# Designing a minibinder for a bacterial DUF4258 domain-containing protein

Target sequence: MEHFYRDVPGLGNVAVSRHAQEQMQKGDISESLFQKVLLSPTGSDIPDGQDVIWREREGIRIVILIDPTPNRGAKLVKTVYRVQQQASAHR

Starting minibinder: MIRMSKKEQELLAKLVKASFKDIFEEASGSDKLFDFLAMGKMLLFDAIENGDLDDFKEIVLELAKEGSKVKAFRKFKKEAEKLIKEIEKNQ

Predicted complex (target, then binder):
């Protein structure tokens, strides 16, 4: 599995932690699905404080630590997991 | 997997922090190389935080593919290998 991604839309340079790779294996998340979500040209990124964003699509969430240092900071995929997106139709 | 003690994590973190000041200065003339090494620094600290020596070793080897162009990185790699061997010896 690739550790380094360049020119990721909206993020630039992104590194993938070993923990994230292990979580993808545990959750049966393929590299192709991960890449499809990570490299999506449309950003529906969800901020989680100043240092974290979520890139969420296709039933997975990619948790990305962004370096607060502008223009030269690398971003880190800390974890990737499946999300339950079931909504009760009667609630 | 080799778990690092708190003292061993502190020794590796000190080495990475000190070495990467010189590495970034030397790499500052190449945005691509600088960004690769910045991603690598984040991965090295993530491995240290998790106490995961095997992950740390793997990242050093991955970084060497491009990072060996930098004299300060080659010095870092040699010093890191010595400390890794000491940690493994104390297992």
């Amino acid at each position: 599995m690739e550790h380094f991604y360049r020119d990721v839309p909206g993020l630039g340079n992104v590194a993938v932690s070993r923990h994230a790779q292990e979580q993808m294996q545990k959750g049966d998340i393929s590299e192709s699905l991960f890449q499809k979500v990570l490299l999506s040209p449309t950003g529906s990124d969800i901020p989680d404080g100043q240092d974290v964003i979520w890139r969420e699509r296709e039933g997975i969430r990619i948790v990305i630590l962004i370096d607060p240092t502008p223009n030269r900071g690398a971003k880190l995929v800390k974890t990737v997991y499946r999300v339950q997106q079931q909504a009760s139709a009667h609630r | 997997m080799i778990r690092m003690s708190k003292k061993e994590q502190e020794l590796l973190a000190k080495l990475v922090k000190a070495s990467f000041k010189d590495i970034f200065e030397e790499a500052s003339g190449s945005d691509k190389l600088f960004d690769f090494l910045a991603m690598g620094k984040m991965l090295l600290f993530d491995a240290i935080e998790n106490g995961d020596l095997d992950d740390f070793k793997e990242i050093v080897l991955e970084l060497a593919k491009e990072g060996s162009k930098v004299k300060a990185f080659r010095k870092f790699k040699k010093e890191a290998e010595k400390l890794i061997k000491e940690i493994e010896k104390n297992q």

All structures and outcomes here are computed rather than measured, with each effect judged at the predicted interface.

## Helix 2 and its neighbors

Step 1. In the binder's helix 2, Asp35 hydrogen-bonds to target Asn13, while Met39 lies against target Phe4, Asn13, Val14, Ala15 and Ala74. What does D35T/M39I do?

Prediction: The variant is predicted to bind far worse, and it cannot be placed reliably on the target. Both new side chains branch close to the backbone and may fit this surface poorly. The starting design remains the running best.

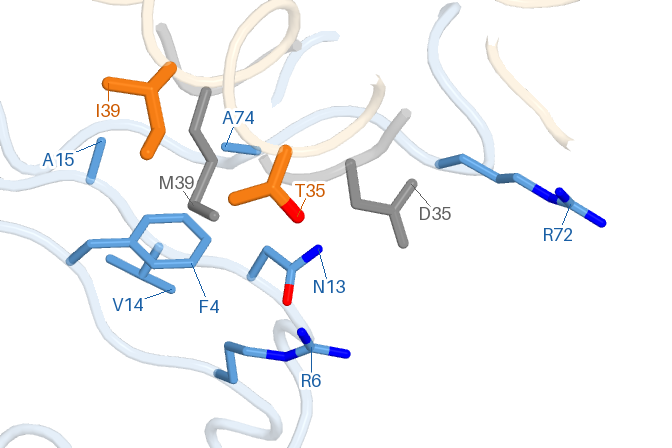
D35T/M39I near target Phe4, Asn13 and Ala15, with old side chains in gray, new ones in orange and target residues in blue. Each close-up shows one of several predicted models, with close polar atoms joined by dashes; only those that persist from model to model count as bonds in the text.

Step 2. In helix 3, binder Glu58 grazes target Arg18, and Glu62 grazes target Phe4. How does E58D/E62Q fare?

Prediction: The pair is predicted to impair binding and is dropped. Its position on the target is uncertain, and such faint original contacts do not explain the loss.

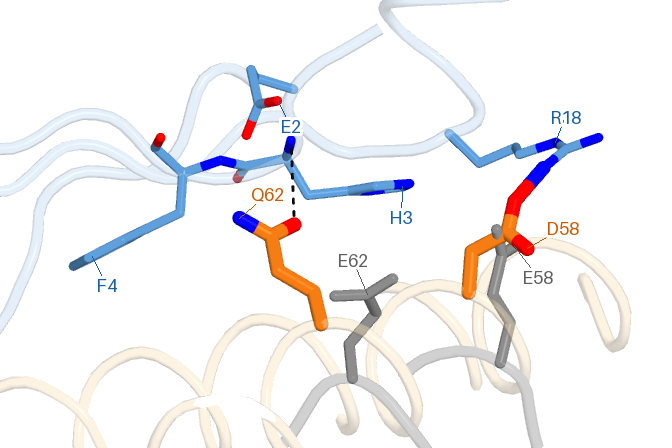
E58D/E62Q with target His3, Phe4 and Arg18.

Step 3. Binder Leu43 rests on target Phe4 and Ala15, and Asp35 bonds to target Asn13. What follows from D35E/L43E?

Prediction: These replacements are predicted to destabilize the complex greatly, leaving no dependable binding mode. Burying a charge against nonpolar residues is probably costly, though the longer acid at 35 may contribute. Neither is kept.

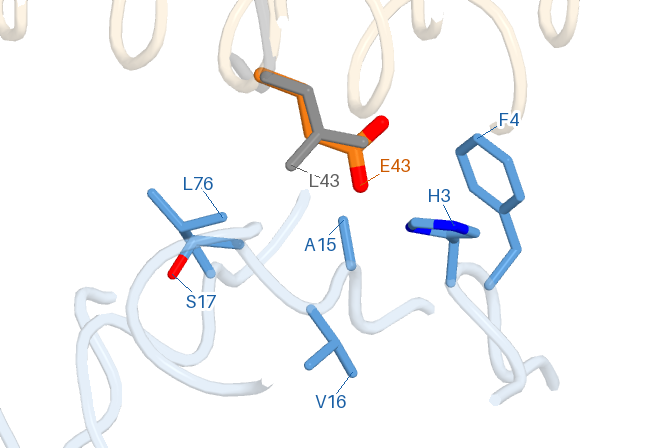
L43E overlaid on the running best's pose, near target Phe4, Ala15 and Leu76.

Step 4. Binder Asp31 forms a salt bridge with target Arg72, while Glu62 brushes target Phe4. What is the effect of D31R/E62Q?

Prediction: The design is predicted to bind worse, with an uncertain placement, and is set aside. Arg31 could repel target Arg72, but E62Q also appeared in step 2 and may share the blame.

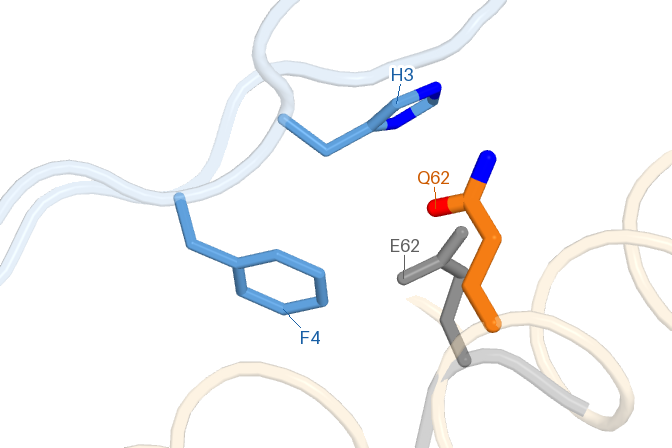
E62Q beside target His3 and Phe4.

Step 5. Binder Lys32 makes a backbone hydrogen bond with target Arg6. Binder Asp35, Leu43 and Asp55 meet target Asn13, the Phe4/Ala15 patch and Arg18, respectively. What happens with K32R/D35E/L43I/D55N?

Prediction: The set is predicted to impair binding severely, and no trustworthy arrangement emerges. Individually conservative replacements may add up to a poor fit, but their effects cannot be separated. The starting design stands.

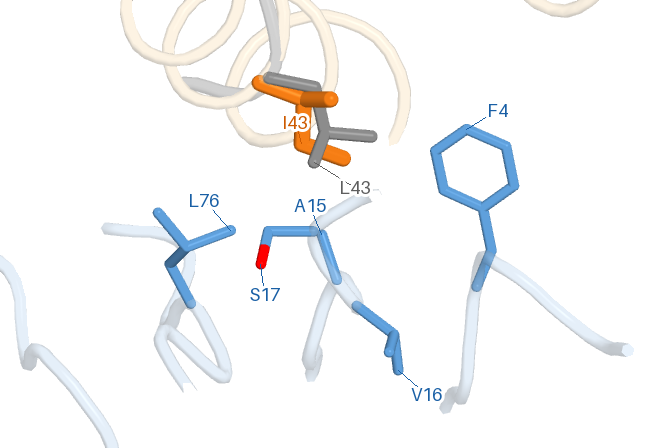
L43I overlaid on the running best's pose, near target Phe4, Ala15 and Leu76.

## Helix 1 and the flanks of the interface

Step 6. Binder Leu11 and Phe24 in helix 1, and Ser28 in a loop, have no consistent contact with the target. Glu58 grazes target Arg18. What does L11E/F24E/S28Q/E58D do?

Prediction: This design is predicted to bind far better and becomes the running best. Binder Asp58 and the unchanged Asp55 both gain salt bridges to target Arg18. Glu24 brushes target Asn71, while Glu11 and Gln28 still make no lasting contact. Added negative charge plausibly suits this arginine-bearing face. E58D cannot take sole credit, especially since it was part of the weaker pair in step 2.

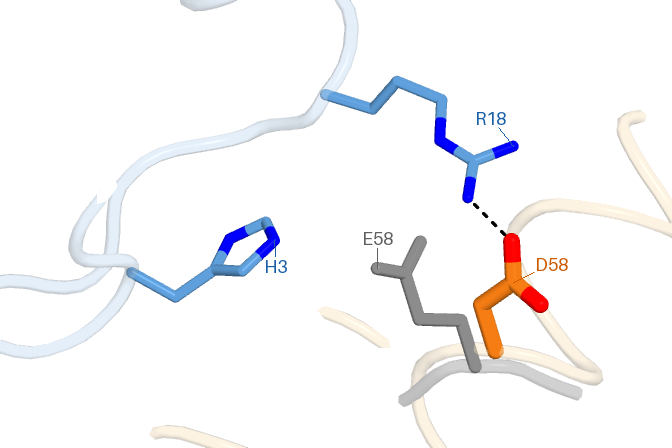
E58D with target His3 and Arg18.

Step 7. In the running best, Met42 of helix 2 touches target Leu76. How does M42L compare?

Prediction: The replacement is predicted to improve binding and is carried forward. Leu42 lies against target Ala74 and Lys75 as well as Leu76. Its branched, less flexible side chain probably fits this largely nonpolar stretch more snugly.

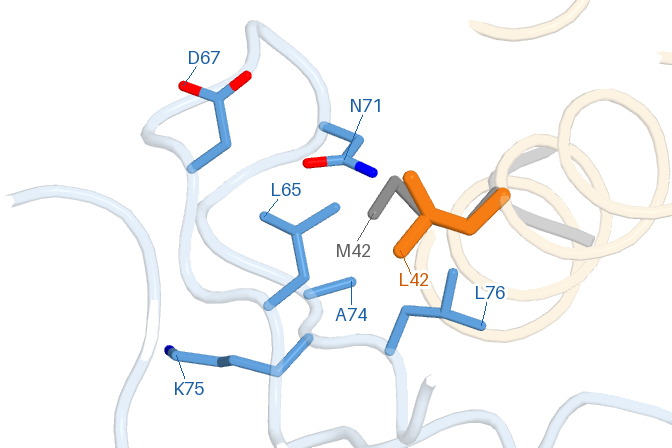
M42L near target Ala74, Lys75 and Leu76.

Step 8. Binder Lys32 has its backbone hydrogen bond with target Arg6, and Phe34 leans on target Arg72. What comes of K32P/F34I?

Prediction: The pair is predicted to stabilize the complex, and both join the running best. Pro32 keeps the bond and Ile34 still meets Arg72, so the contacts do not explain the gain. Proline may steady the beginning of helix 2, or removing lysine may ease repulsion from the target's arginines.

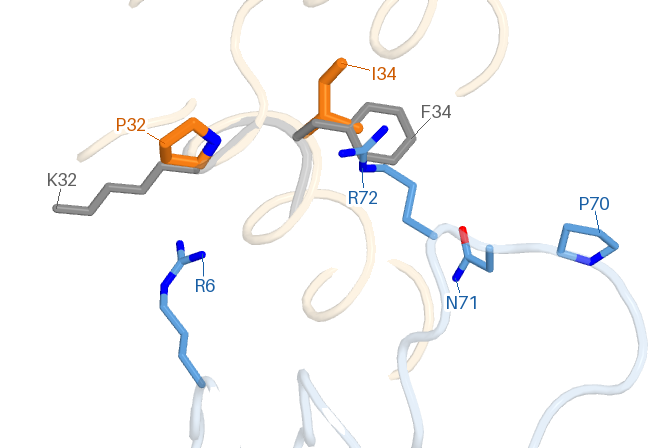
K32P/F34I with target Arg6, Asn71 and Arg72.

Step 9. In helix 3, binder Asp58 pairs with target Arg18, and Leu63 touches target Phe4. What does D58F/L63D do?

Prediction: The variant is predicted to bind much worse and is discarded. Phe58 rests on target His3 in place of the salt bridge, and Asp63 only skims Phe4. Binder Asp55 and Glu49 also lose their bridges to target Arg18 and Lys78, and Glu62 leaves Phe4. The likely problem is mismatched chemistry, with a ring facing a charge and a charge facing a ring.

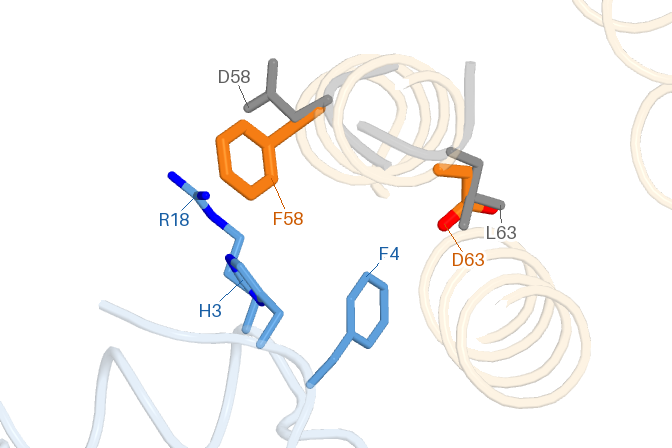
D58F/L63D near target His3, Phe4 and Arg18.

Step 10. Binder Pro32 holds the backbone hydrogen bond with target Arg6. How does P32Q fare?

Prediction: Binding is predicted to stay about the same, and the running best retains proline. Gln32 preserves the bond, although binder Leu63 loses touch with target Phe4. A backbone bond can tolerate different side chains, and proline's rigidity now looks an unlikely explanation for step 8.

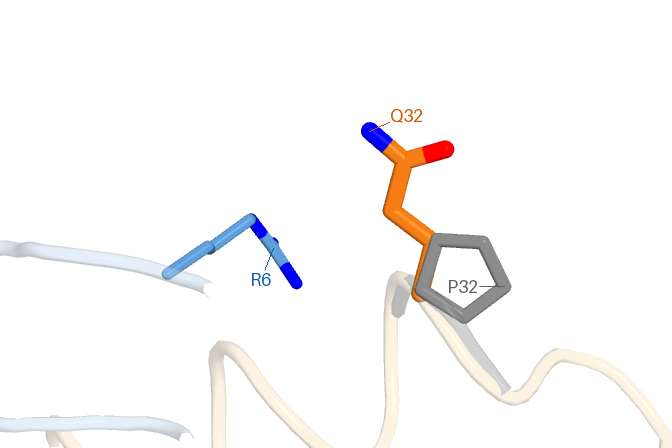
P32Q beside target Arg6.

## The central patch and the charges around it

Step 11. Binder Met39 spans target Phe4, Asn13, Val14 and Ala15. What is the effect of M39S?

Prediction: The replacement is predicted to destabilize the complex greatly, so methionine stays. Ser39 reaches only Phe4. Binder Pro32, Ile34 and Leu63 also lose their contacts with target Arg6, Arg72 and Phe4, respectively. A small polar side chain probably leaves a gap that loosens the surrounding interface.

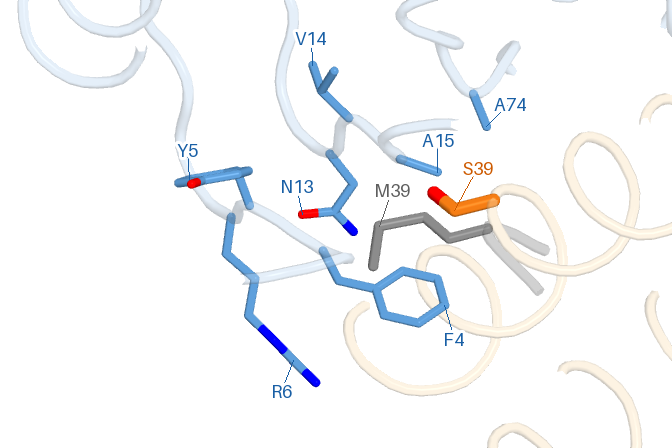
M39S near target Phe4, Asn13, Val14 and Ala15.

Step 12. Binder Met39 covers that same patch, while Asp46 touches target Leu76 and forms a salt bridge with Lys78. What about M39T/D46E?

Prediction: This pair is predicted to bind far worse and is not kept. Thr39 meets Phe4 and Ala15 but misses Asn13 and Val14. Glu46 keeps its bridge and lies against target Ser17 and Lys78 rather than Leu76. Binder Pro32 loses its bond to target Arg6, and Leu63 leaves target Phe4. Threonine's short reach is a plausible cause, though it is not tested alone.

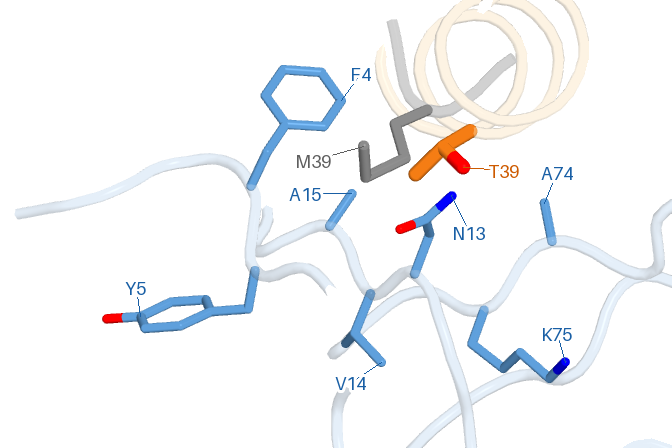
M39T near target Phe4, Asn13, Val14 and Ala15.

Step 13. Asp55, in the binder's helix 3, both rests against target Arg18 and forms a salt bridge with it. What does D55A do?

Prediction: It is predicted to impair binding, so aspartate is retained. Ala55 still touches Arg18 but cannot pair with its charge, which suggests that the salt bridge adds something beyond simple contact.

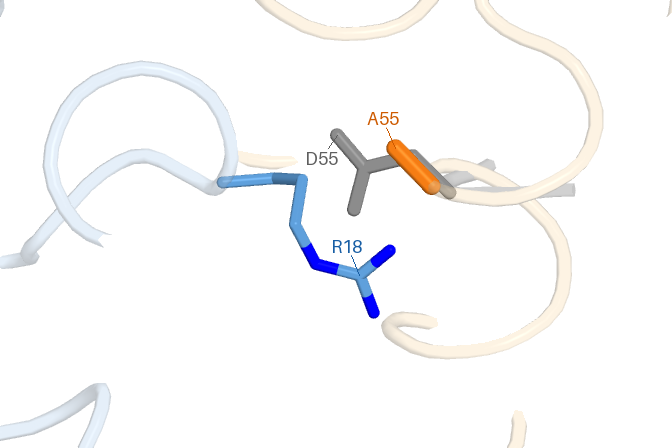
D55A beside target Arg18.

Step 14. Binder Met39 reaches from target Phe4 across Asn13, Val14 and Ala15. How does M39I fare on its own?

Prediction: The design is predicted to bind far worse, with no reliable placement, and is dropped. Isoleucine is hydrophobic too, so methionine's length and unbranched shape probably matter. This replacement could by itself account for step 1, although the background differs.

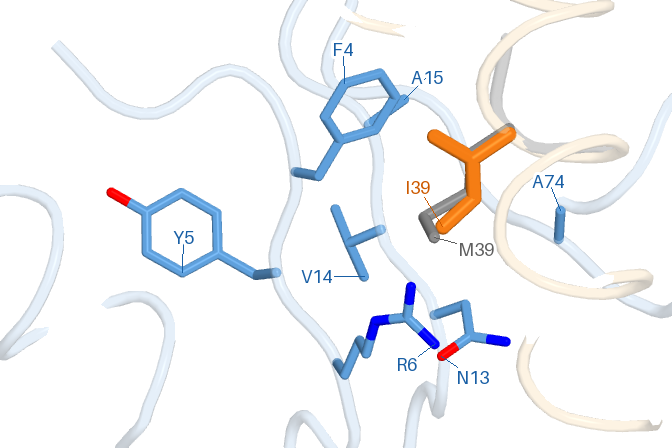
M39I with target Phe4, Asn13, Val14 and Ala15.

Step 15. Binder Met39 sits on the patch around target Phe4 and Ala15, and Glu49 of helix 2 pairs with target Lys78. What follows from M39R/E49R?

Prediction: The replacements are predicted to destabilize the complex severely, and the binding mode is unresolved. Arg39 has length but would bring charge to a mostly nonpolar patch, while Arg49 could repel Lys78. The running best is unchanged.

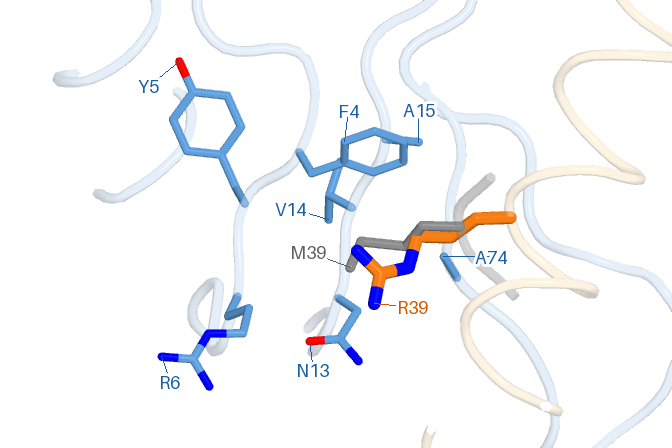
M39R near target Phe4, Asn13, Val14 and Ala15.

Step 16. Binder Asp46 contacts target Leu76 and pairs with Lys78, while Asp55 pairs with target Arg18. What does D46E/D55S do?

Prediction: The pair is predicted to impair binding greatly, leaving the binder's position uncertain, and is discarded. Serine cannot form the Arg18 salt bridge. The loss exceeds that from D55A, hinting that the longer Glu46 may also be costly.

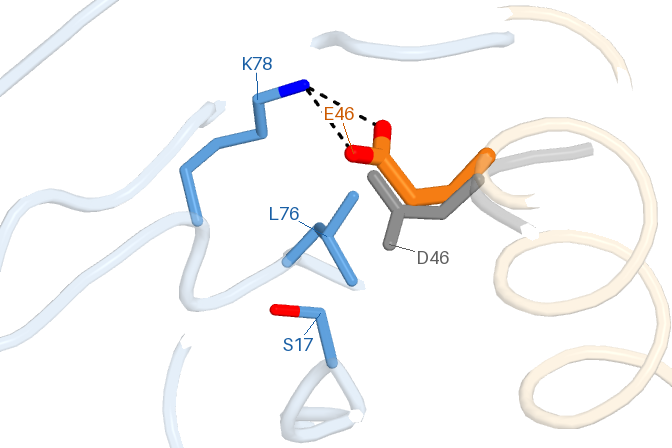
D46E with target Ser17, Leu76 and Lys78.

Step 17. Along helix 2, binder Pro32, Ile34 and Phe36 meet target Arg6, Arg72 and Phe4, respectively, and Asp46 meets target Leu76 and Lys78. How does P32A/I34Y/F36H/D46E compare?

Prediction: The variant is predicted to bind much worse and is set aside. Each new residue keeps its predecessor's partners, but binder Glu62 and Leu63 lose target Phe4. These contacts explain little of so large a drop. The more polar His36 may suit Phe4 poorly, and D46E again accompanies a large loss without being isolated.

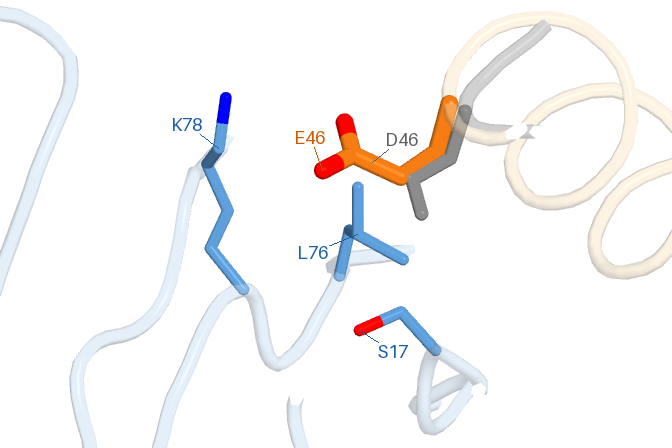
D46E near target Ser17, Leu76 and Lys78.

Step 18. Binder Met39 covers the central patch, Leu42 now touches target Ala74 and Lys75, and Leu43 touches target His3, Phe4 and Ala15. Binder Asn50 has no persistent partner. What happens with M39Q/L42Y/L43I/N50D?

Prediction: The set is predicted to destabilize the complex greatly, with no dependable arrangement, and is not kept. A polar Gln39, bulky Tyr42 and reshaped Ile43 could each disturb the hydrophobic center, so no single cause can be assigned.

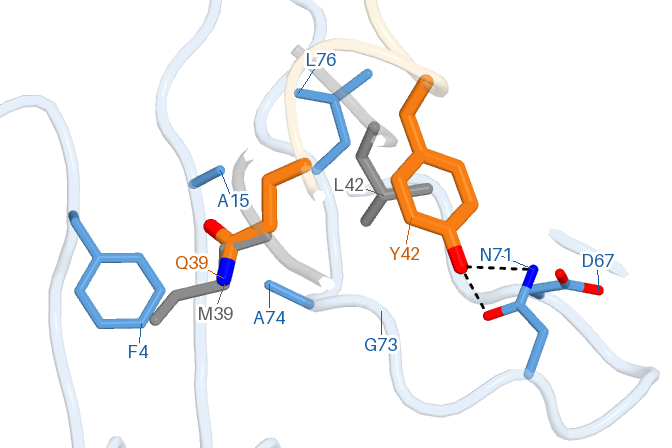
M39Q/L42Y near target Phe4, Ala15, Ala74 and Leu76.

## The whole interface

The overall best is the design from step 8, carrying L11E/F24E/S28Q/K32P/F34I/M42L/E58D. It is predicted to bind far better than the starting design, and its interface is modelled with confidence.

Final sequence: MIRMSKKEQEELAKLVKASFKDIEEEAQGSDPLIDFLAMGKLLLFDAIENGDLDDFKDIVLELAKEGSKVKAFRKFKKEAEKLIKEIEKNQ

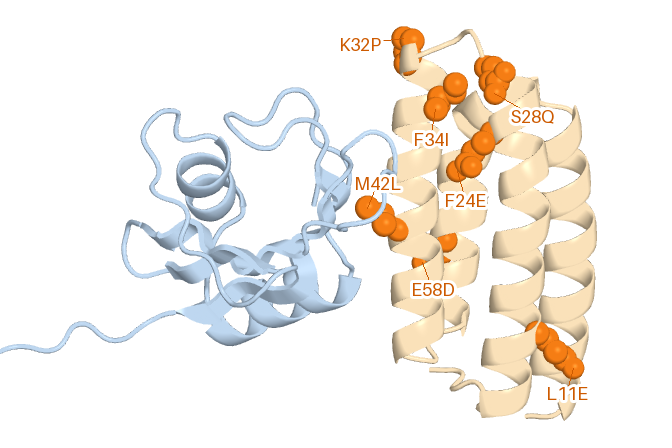
The final complex, with the target in pale blue, the binder in pale orange and side chains that differ from the start as orange spheres.

The predictions favor a closely fitted hydrophobic center on binder helix 2. Position 39 favors long, flexible, nonpolar methionine across target Phe4, Asn13, Val14 and Ala15. Leucine is preferred to methionine at 42, beside target Ala74 and Lys75. Binder Phe36 and Leu43 also cover target Phe4, with Glu62 and Leu63 alongside, though none of these is tested alone.

Around that center, the predictions favor acids facing the target's positive charges: binder Asp31 and Asp35 at Arg72, Asp46 and Glu49 at Lys78, and Asp55 and Asp58 at Arg18. The evidence is most direct for Asp55. Binder Asp35 also hydrogen-bonds to target Asn13, and Ile34 rests on target Arg72. Position 32 bonds through the backbone and accepts proline or glutamine.

The predictions argue against small or branched residues at 39, new charges on the nonpolar patch, and removing or reversing the surrounding acids. Even lengthening Asp35 or Asp46 to glutamate deserves caution, since every combination containing either replacement is predicted to bind far worse.